Q: What surface of the target does this nanobody cover?

A: It lies mostly across the beta strands and adjoining loops of a DUF2442 domain-containing protein from Pseudomonadota.

Q: The target sequence is: MCACSVLADWKLAVTFNDGLSGMVDMCTLVHQDNAGVFKPLRDVAFFESAYLEYGAVTWPNGADISPLAMYKAIKRDGIWQGDDELC

The starting nanobody is: QVQLQESGGGLVQAGGSLRLSCAASGSISSYGYMGWYRQAPGKQREFVAISINRHENYAGSVKGRFTISRDNAKNTVYLQMNSLEPEDTAVYYCNVNANLEEYWGQGTQVTVSA

Computed backbone of the complex, before any changes:
């Protein structure tokens, strides 16, 4: 992954090194009851602090997401999203 | 190399409509995205809308009033802005990610009068 941009509603636009681009929808992951390390991302300003570390989307509290799982979903559907839609 | 040509800005009364256009030329990846940001005086640039890989996303403040669309044959993205409000007054920037690079338009002024 070589680019990440913050969108609205806890979503990201991401670009991989082969040129594939897609959407990452974190709304469910962030708002579920057991959000764990993703709970601070409910604060929009903290969510906007996302950065790339070793090609993975990362937040200052050390929360990150597997780039491989994102790539597979985005290649298939254009979007990576959680199974349970709270949003 | 990608070049962007923006058009469609101007002065409009509240409740009115405008359509912005951004034409991209050059070699563009089939997986690039196109979008719009805006910046009002004294404020930070903010996200408005994006078209990416068959999906769309809108800022909450414009959802239901603005519509992004894309003409792939022309490599052009449009922003249809309806029910305009004075708070929509800003310079609107086209943003394109293509060829692993990010491109920005020069900006077009939209002014909405009460």
């Amino acid at each position: 992954m070589c680019a990440c941009s913050v969108l609205a509603d806890w979503k990201l636009a991401v670009t991989f090194n082969d040129g594939l681009s897609g959407m990452v929808d974190m709304c469910t992951l962030v708002h579920q009851d057991n959000a764990g390390v993703f709970k601070p991302l409910r604060d929009v300003a903290f969510f906007e602090s996302a950065y790339l570390e070793y090609g993975a989307v990362t937040w200052p509290n050390g929360a990150d997401i597997s780039p491989l799982a994102m790539y597979k979903a985005i290649k298939r559907d254009g979007i990576w999203q959680g199974d349970d839609e709270l949003c | 190399q990608v070049q962007l040509q923006e058009s469609g800005g101007g002065l409009v009364q509240a409740g009115g409509s405008l359509r912005l256009s951004c034409a991209a030329s050059g070699s563009i990846s089939s997986y690039g995205y196109m979008g719009w940001y805006r910046q009002a005086p004294g404020k930070q640039r903010e996200f408005v809308a994006i078209s990416i890989n068959r999906h769309e996303n809108y800022a909450g403040s414009v959802k239901g009033r603005f519509t992004i669309s894309r003409d792939n044959a022309k490599n052009t993205v449009y922003l249809q802005m309806n029910s305009l409000e004075p708070e929509d007054t800003a310079v609107y920037y086209c943003n394109v990610n293509a060829n692993l690079e990010e491109y920005w338009g020069q900006g077009t002024q939209v002014t909405v009068s009460a």

How should I read the trials?

A: All structures and outcomes are computed predictions, assessed at the interface, rather than measurements. Numbering runs sequentially along each chain, not by an antibody scheme. Every substitution is made in the binder, on the running best.

Q: What is the expected affinity change for Tyr33Trp with Ala59Met?

A: A predicted increase, so both carry forward. In CDR1, Tyr33 rests on target Ala13, while the broader tryptophan also covers Ala3, Ser5 and Val14. Binder Tyr37 gains a hydrogen bond to target Ser5, and binder Lys63 a salt bridge to target Asp9. Position 59 only grazes target Ala8 either way, so tryptophan seems the likelier contributor, though neither substitution is isolated.

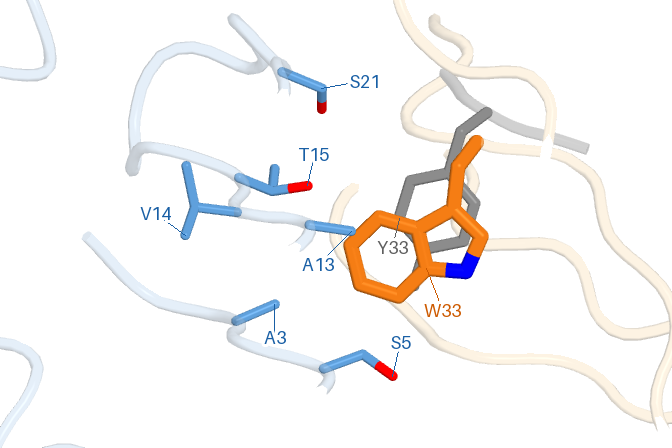
Tyr33Trp, with the old side chain gray, the new one orange, and target residues including Ala3, Ser5, Ala13 and Val14 blue. Throughout, dashed lines are the polar contacts of just the one model drawn; a bond that most other predictions lack is treated as absent in the text.

Q: Does Trp33Arg with Ile52Leu impair binding?

A: Yes, predicted binding is severely impaired. Trp33 had its broad patch, and Ile52 in CDR2 sat against target Ala13, Ser21, Gly22 and Met23. The variant cannot be placed reliably, so its contacts are unknown.

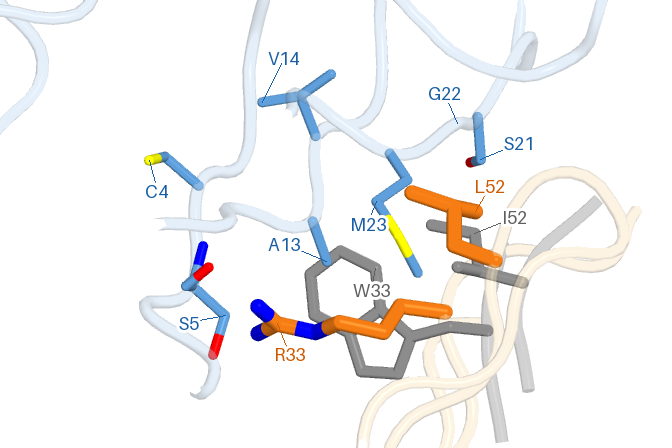
Trp33Arg and Ile52Leu overlaid on the earlier pose, near target Ser5, Ala13 and Met23.

Q: Is Asn57Tyr an upgrade?

A: No, more of a predicted sidegrade, and it is not kept. Asn57 in CDR2 contacts target Leu7 and Ala8, bonding to the latter's backbone. Tyrosine spreads over target Ala8, Asp9, Lys11 and Met23 and bonds to Asp9, but binder Lys63 loses its salt bridge. Gains and losses may cancel.

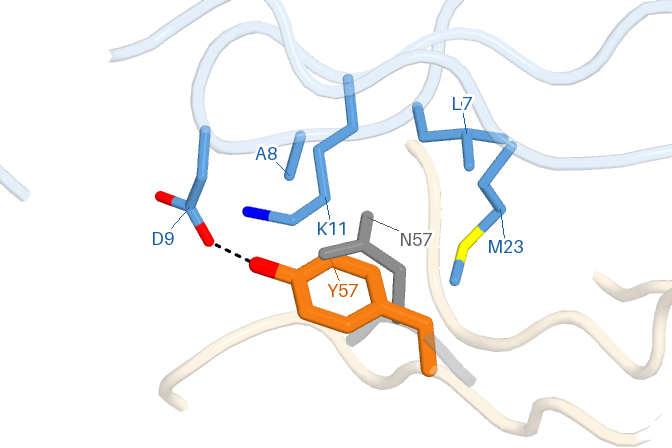
Asn57Tyr beside target Ala8, Asp9, Lys11 and Met23.

Q: How is affinity expected to change with Ile50Asn?

A: It drops sharply in the prediction. Ile50 in CDR2 leans on target Leu7, and no dependable binding arrangement emerges with asparagine. A polar amide probably makes a poor partner for that leucine.

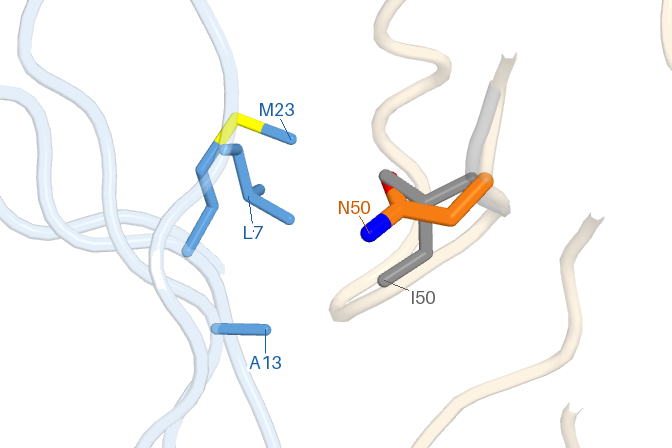
Ile50Asn overlaid on the earlier pose, near target Leu7, Ala13 and Met23.

Q: Does His55Ala with Tyr58Trp impair binding?

A: Yes, modelled binding suffers greatly. His55 in CDR2 contacts target Met23, Gly78 and Ile79 and bonds to the Asp77 backbone; alanine merely brushes Gly78. Position 58, formerly peripheral, now reaches target Lys11 and Met23, but binder Asn53 loses its bond to the target Ser21 backbone. Either substitution could be responsible.

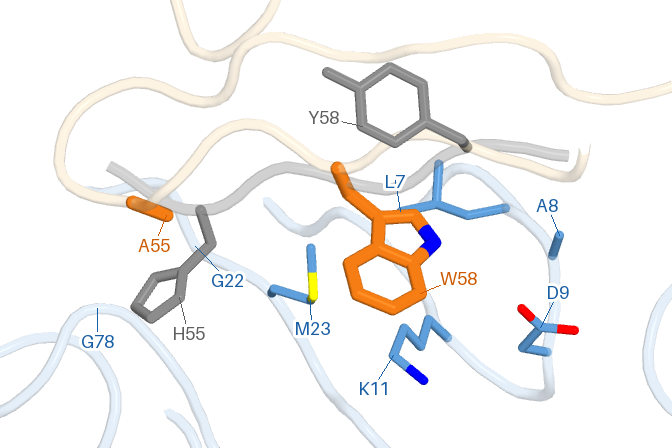
His55Ala and Tyr58Trp near target Lys11, Met23 and Gly78.

Q: Is Gly32Arg with Leu100Ala an upgrade?

A: No, a large predicted downgrade. Position 32 in CDR1 hardly meets the target as glycine or arginine. Leu100 in CDR3 rests on target Cys2 and Asn17, whereas alanine only skims Cys2 and Thr15. Lost packing, arginine's bulk or both may matter.

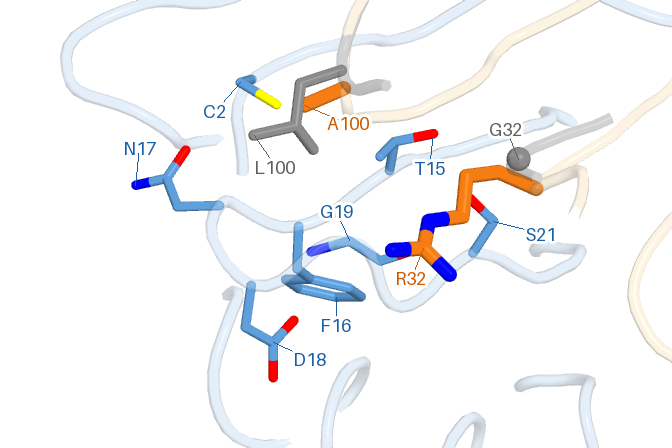
Leu100Ala and Gly32Arg near target Cys2, Thr15, Asn17 and Ser21.

Q: What affinity change is expected for Asn53Tyr with Leu100Trp?

A: A large computed decrease. Asn53 in CDR2 bonds to the target Ser21 backbone, while tyrosine only grazes target Gly78. Trp100 shifts from target Cys2 to Asp18 and Gly19 and bonds to the Asn17 backbone. Those new contacts apparently cannot replace the old.

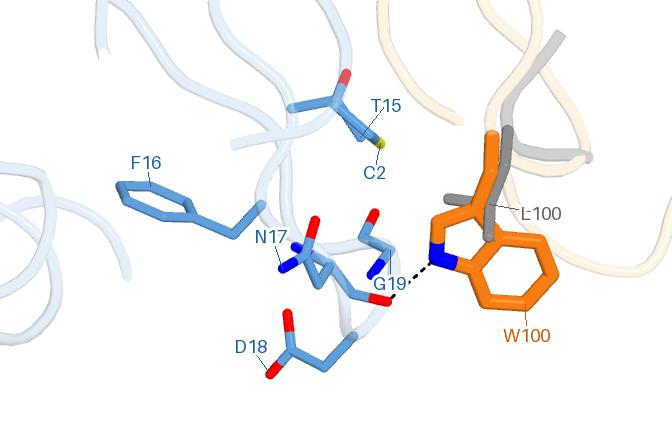
Leu100Trp near target Cys2, Asn17, Asp18 and Gly19.

Q: Does His55Met with Asn57Tyr impair binding?

A: No, it improves predicted binding, and both join the running best. Met55 gives up target Asp77 and Ile79 but stays against Met23 and Gly78. Tyr57 trades the target Ala8 backbone bond for bonds to Asp9 and Lys11, and also lies on Met23. Since tyrosine alone changed little, methionine appears important, perhaps as a flexible, nonpolar neighbour for target Met23.

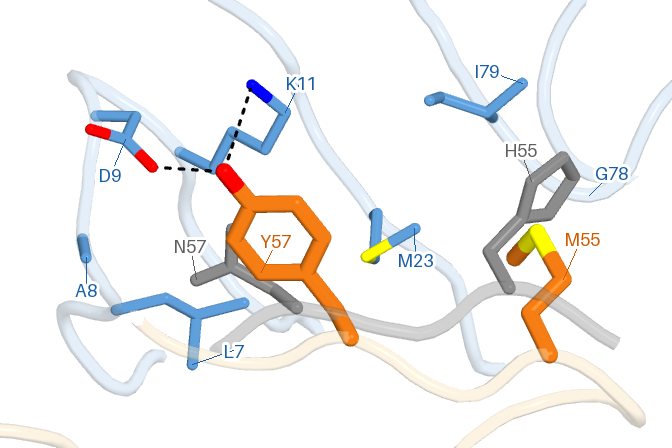
Asn57Tyr and His55Met near target Asp9, Lys11, Met23 and Gly78.

Q: Is Trp33His with Asn97Thr an upgrade?

A: No, a modelled downgrade. Trp33 spans target Ala3, Cys4, Ser5, Ala13 and Val14, while the smaller histidine scarcely reaches Ser5. In CDR3, Thr97 still contacts target Thr15 but lacks asparagine's hydrogen bond. Both losses may contribute.

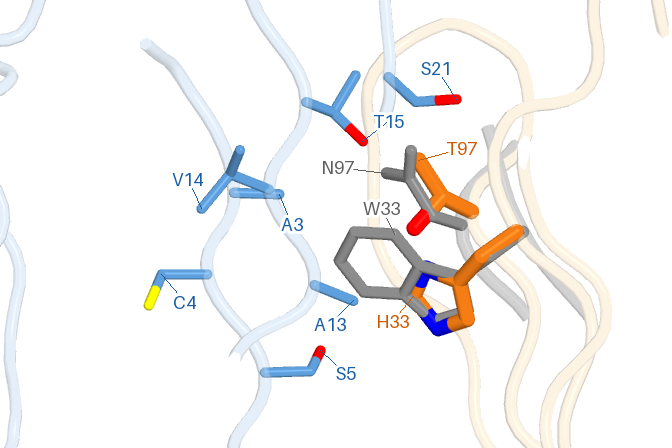
Trp33His and Asn97Thr near target Ser5, Ala13 and Thr15.

Q: What is the expected affinity change for Gly32Lys?

A: A steep predicted decrease. Glycine only brushes target Thr15 and Ser21; lysine lies against both and bonds to the Gly19 backbone. However, binder Met55 loses target Gly78, and binder Tyr57 loses target Met23. A side chain here may nudge CDR2 out of place.

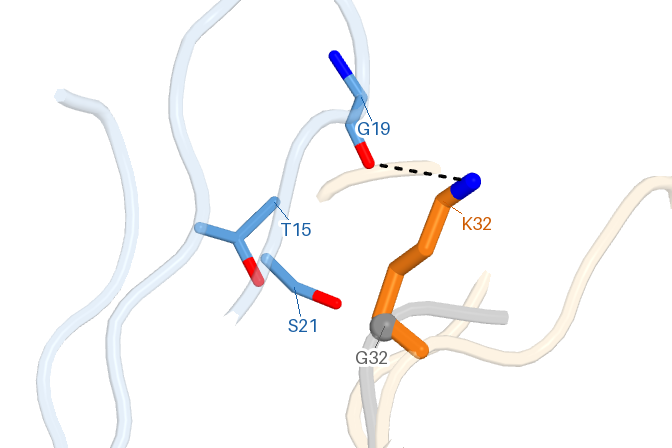
Gly32Lys beside target Thr15, Gly19 and Ser21.

Q: Does Glu102Gln impair binding?

A: No, computed binding improves, and the substitution is kept. Glu102 in CDR3 hardly engages target Cys4 and Ser5, whereas glutamine bonds to the Cys4 backbone. Unlike a carboxylate, its amide can donate a hydrogen bond, which may suit this strand.

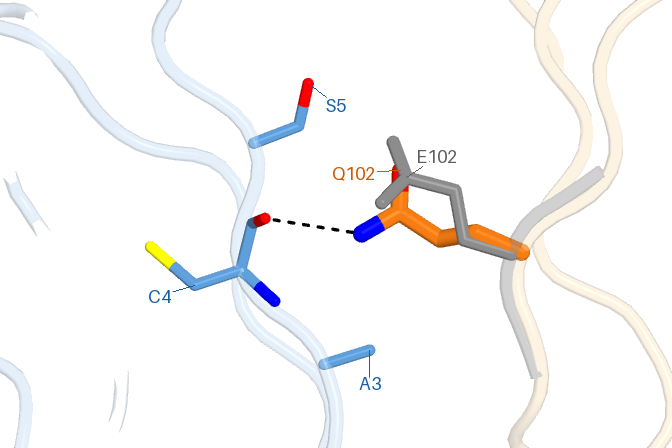
Glu102Gln beside target Ala3, Cys4 and Ser5.

Q: Is Asn53Asp an upgrade?

A: No, a predicted downgrade. Asparagine's bond to the target Ser21 backbone disappears, and aspartate finds no lasting contact. Their shapes are similar, so the lost donor or added charge is the likely cause.

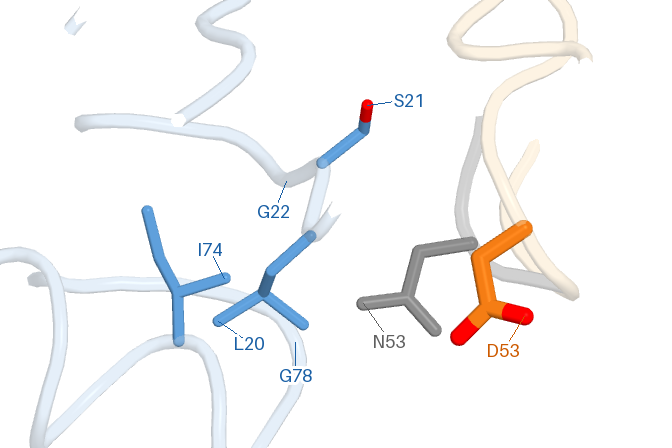
Asn53Asp near target Ser21, Gly22 and Gly78.

Q: How is affinity expected to change for Gly32Gln with Asn97Thr?

A: It decreases in the prediction. Gln32 adds contact with target Thr15 and Gly19, but position 97 loses its hydrogen bond to that same threonine. The two effects cannot be separated.

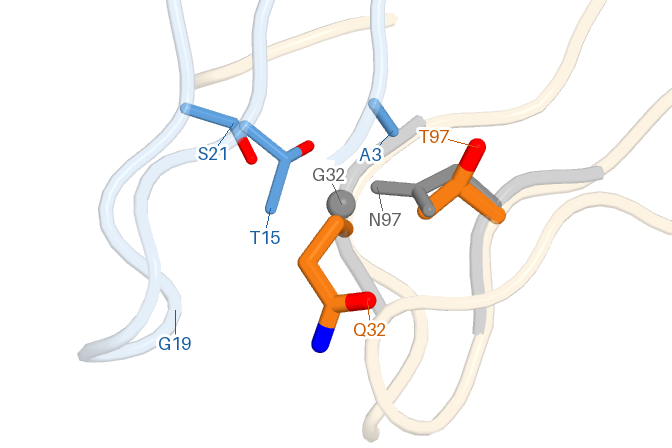
Gly32Gln and Asn97Thr near target Ala3, Thr15 and Gly19.

Q: Does Gly32Glu with Tyr57His impair binding?

A: Yes, predicted binding is much weaker. Glu32 settles on target Thr15, and its backbone bonds to target Ser21. His57 retains target Asp9 and Lys11 and adds an Ala8 backbone bond, but loses Met23. Extra hydrogen bonds do not guarantee a better design.

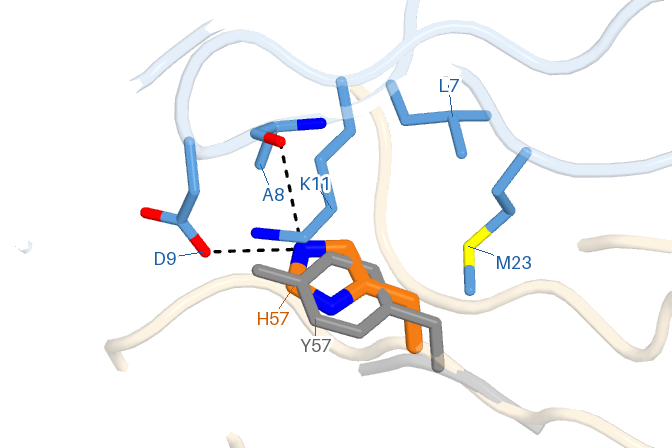
Tyr57His near target Ala8, Asp9, Lys11 and Met23.

Q: Is the reversal Met55His an upgrade?

A: No, a computed downgrade. Both residues contact target Met23 and Gly78, and histidine even restores the Asp77 backbone bond. The contacts alone do not explain the preference for methionine.

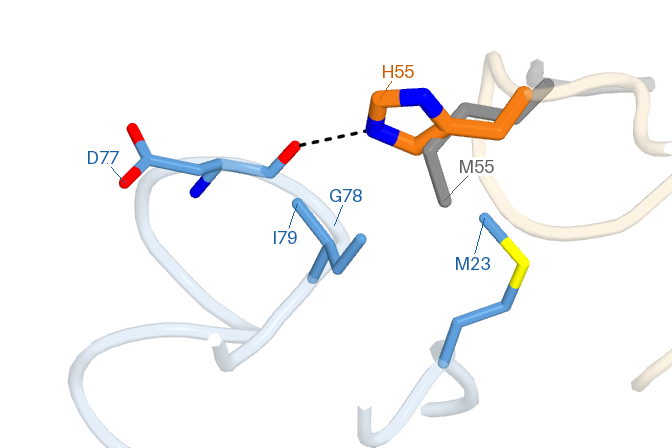
Met55His beside target Met23, Asp77 and Gly78.

Q: What affinity change is expected for Gly32Asn with Tyr57Gln?

A: A large predicted decrease. Asn32 gains contact with target Thr15 and Ser21 and a Gly19 backbone bond. Gln57 keeps target Lys11 and Met23 but drops the Asp9 bond, and binder Met55 leaves target Gly78. Filling position 32 may again disturb CDR2, though losing tyrosine could matter too.

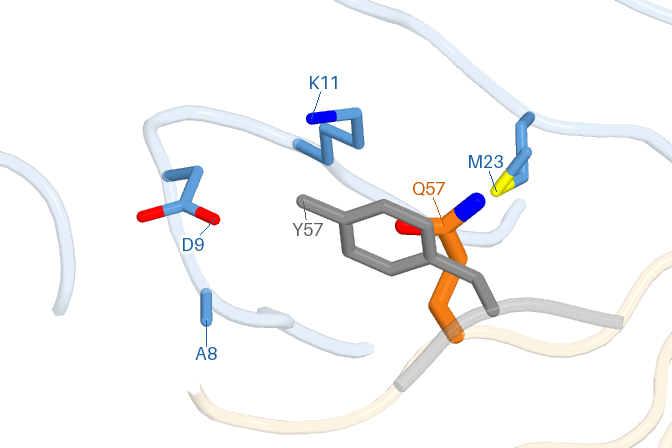
Tyr57Gln near target Asp9, Lys11 and Met23.

Q: Does Ile52Ser with Met59Leu impair binding?

A: Yes, modelled binding is heavily impaired. Ile52 covers target Ala13, Ser21, Gly22 and Met23, while serine only skims Ser21. Binder Trp33 also slips off target Ala3, Cys4 and Ser5. Position 59 still just grazes target Ala8, so lost hydrophobic bulk at 52 is the likelier cause.

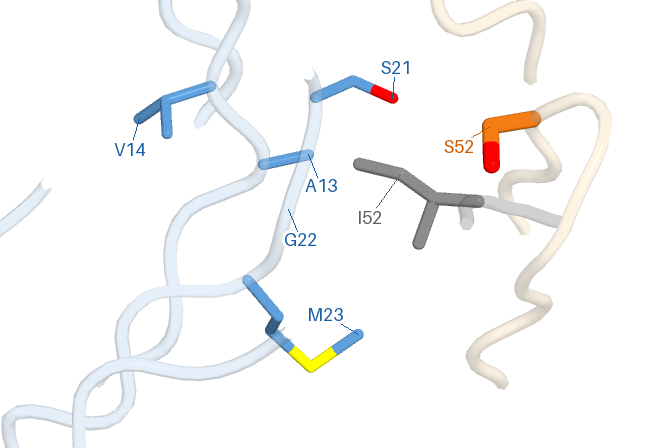
Ile52Ser near target Ala13, Ser21, Gly22 and Met23.

Q: Is Ile50Asp with Gln102Leu an upgrade?

A: No, a major predicted downgrade. The variant has no trustworthy placement. Aspartate would bring charge beside target Leu7, and leucine's side chain cannot make glutamine's bond to the target Cys4 backbone, so both could hurt.

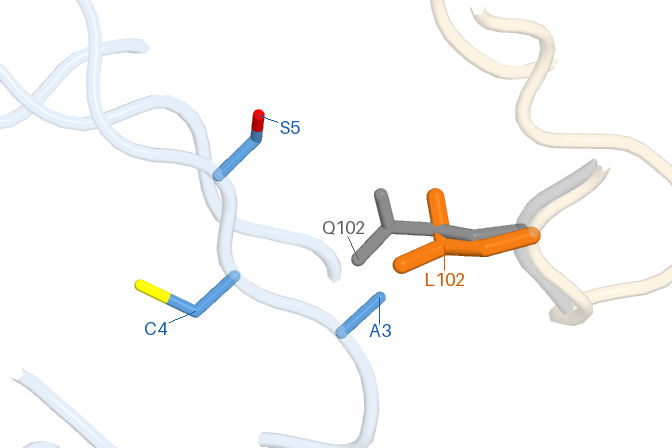
Gln102Leu overlaid on the earlier pose, near target Ala3, Cys4 and Ser5.

Q: Which design is best overall?

A: The one carrying Tyr33Trp, His55Met, Asn57Tyr, Ala59Met and Glu102Gln, which is predicted to bind far better than the start.

Its sequence is: QVQLQESGGGLVQAGGSLRLSCAASGSISSYGWMGWYRQAPGKQREFVAISINRMEYYMGSVKGRFTISRDNAKNTVYLQMNSLEPEDTAVYYCNVNANLEQYWGQGTQVTVSA

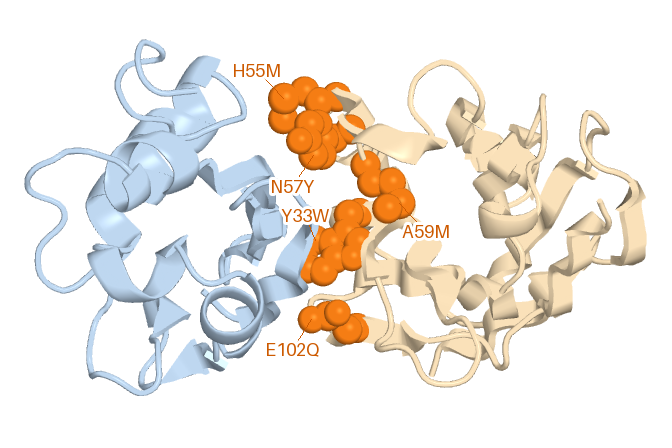
The final complex, with the target pale blue, the binder pale orange and side chains that differ from the start as orange spheres.

Q: What does this target want from a binder?

A: The predictions favor a hydrophobic centre: broad Trp33 over target Ala3 to Ser5, Ala13 and Val14, Ile50 against target Leu7, and Ile52 across target Ala13 and Ser21 to Met23. Beside these, they favor nonpolar Met55 and aromatic Tyr57 around target Met23, with the tyrosine bonding to target Asp9.

Neutral amides are favored at binder positions 53 and 102, for the target backbone at Ser21 and Cys4, and probably at 97, for target Thr15. In the binder's framework, Tyr37 bonds to target Ser5 and Val6, and Phe47 covers target Leu7 and Ala8, though neither is varied.

The predictions argue against polar replacements in the centre and acids at binder positions 53 and 102. They also favor leaving Gly32 alone: every variant with a side chain there fares worse, although only lysine is tested by itself.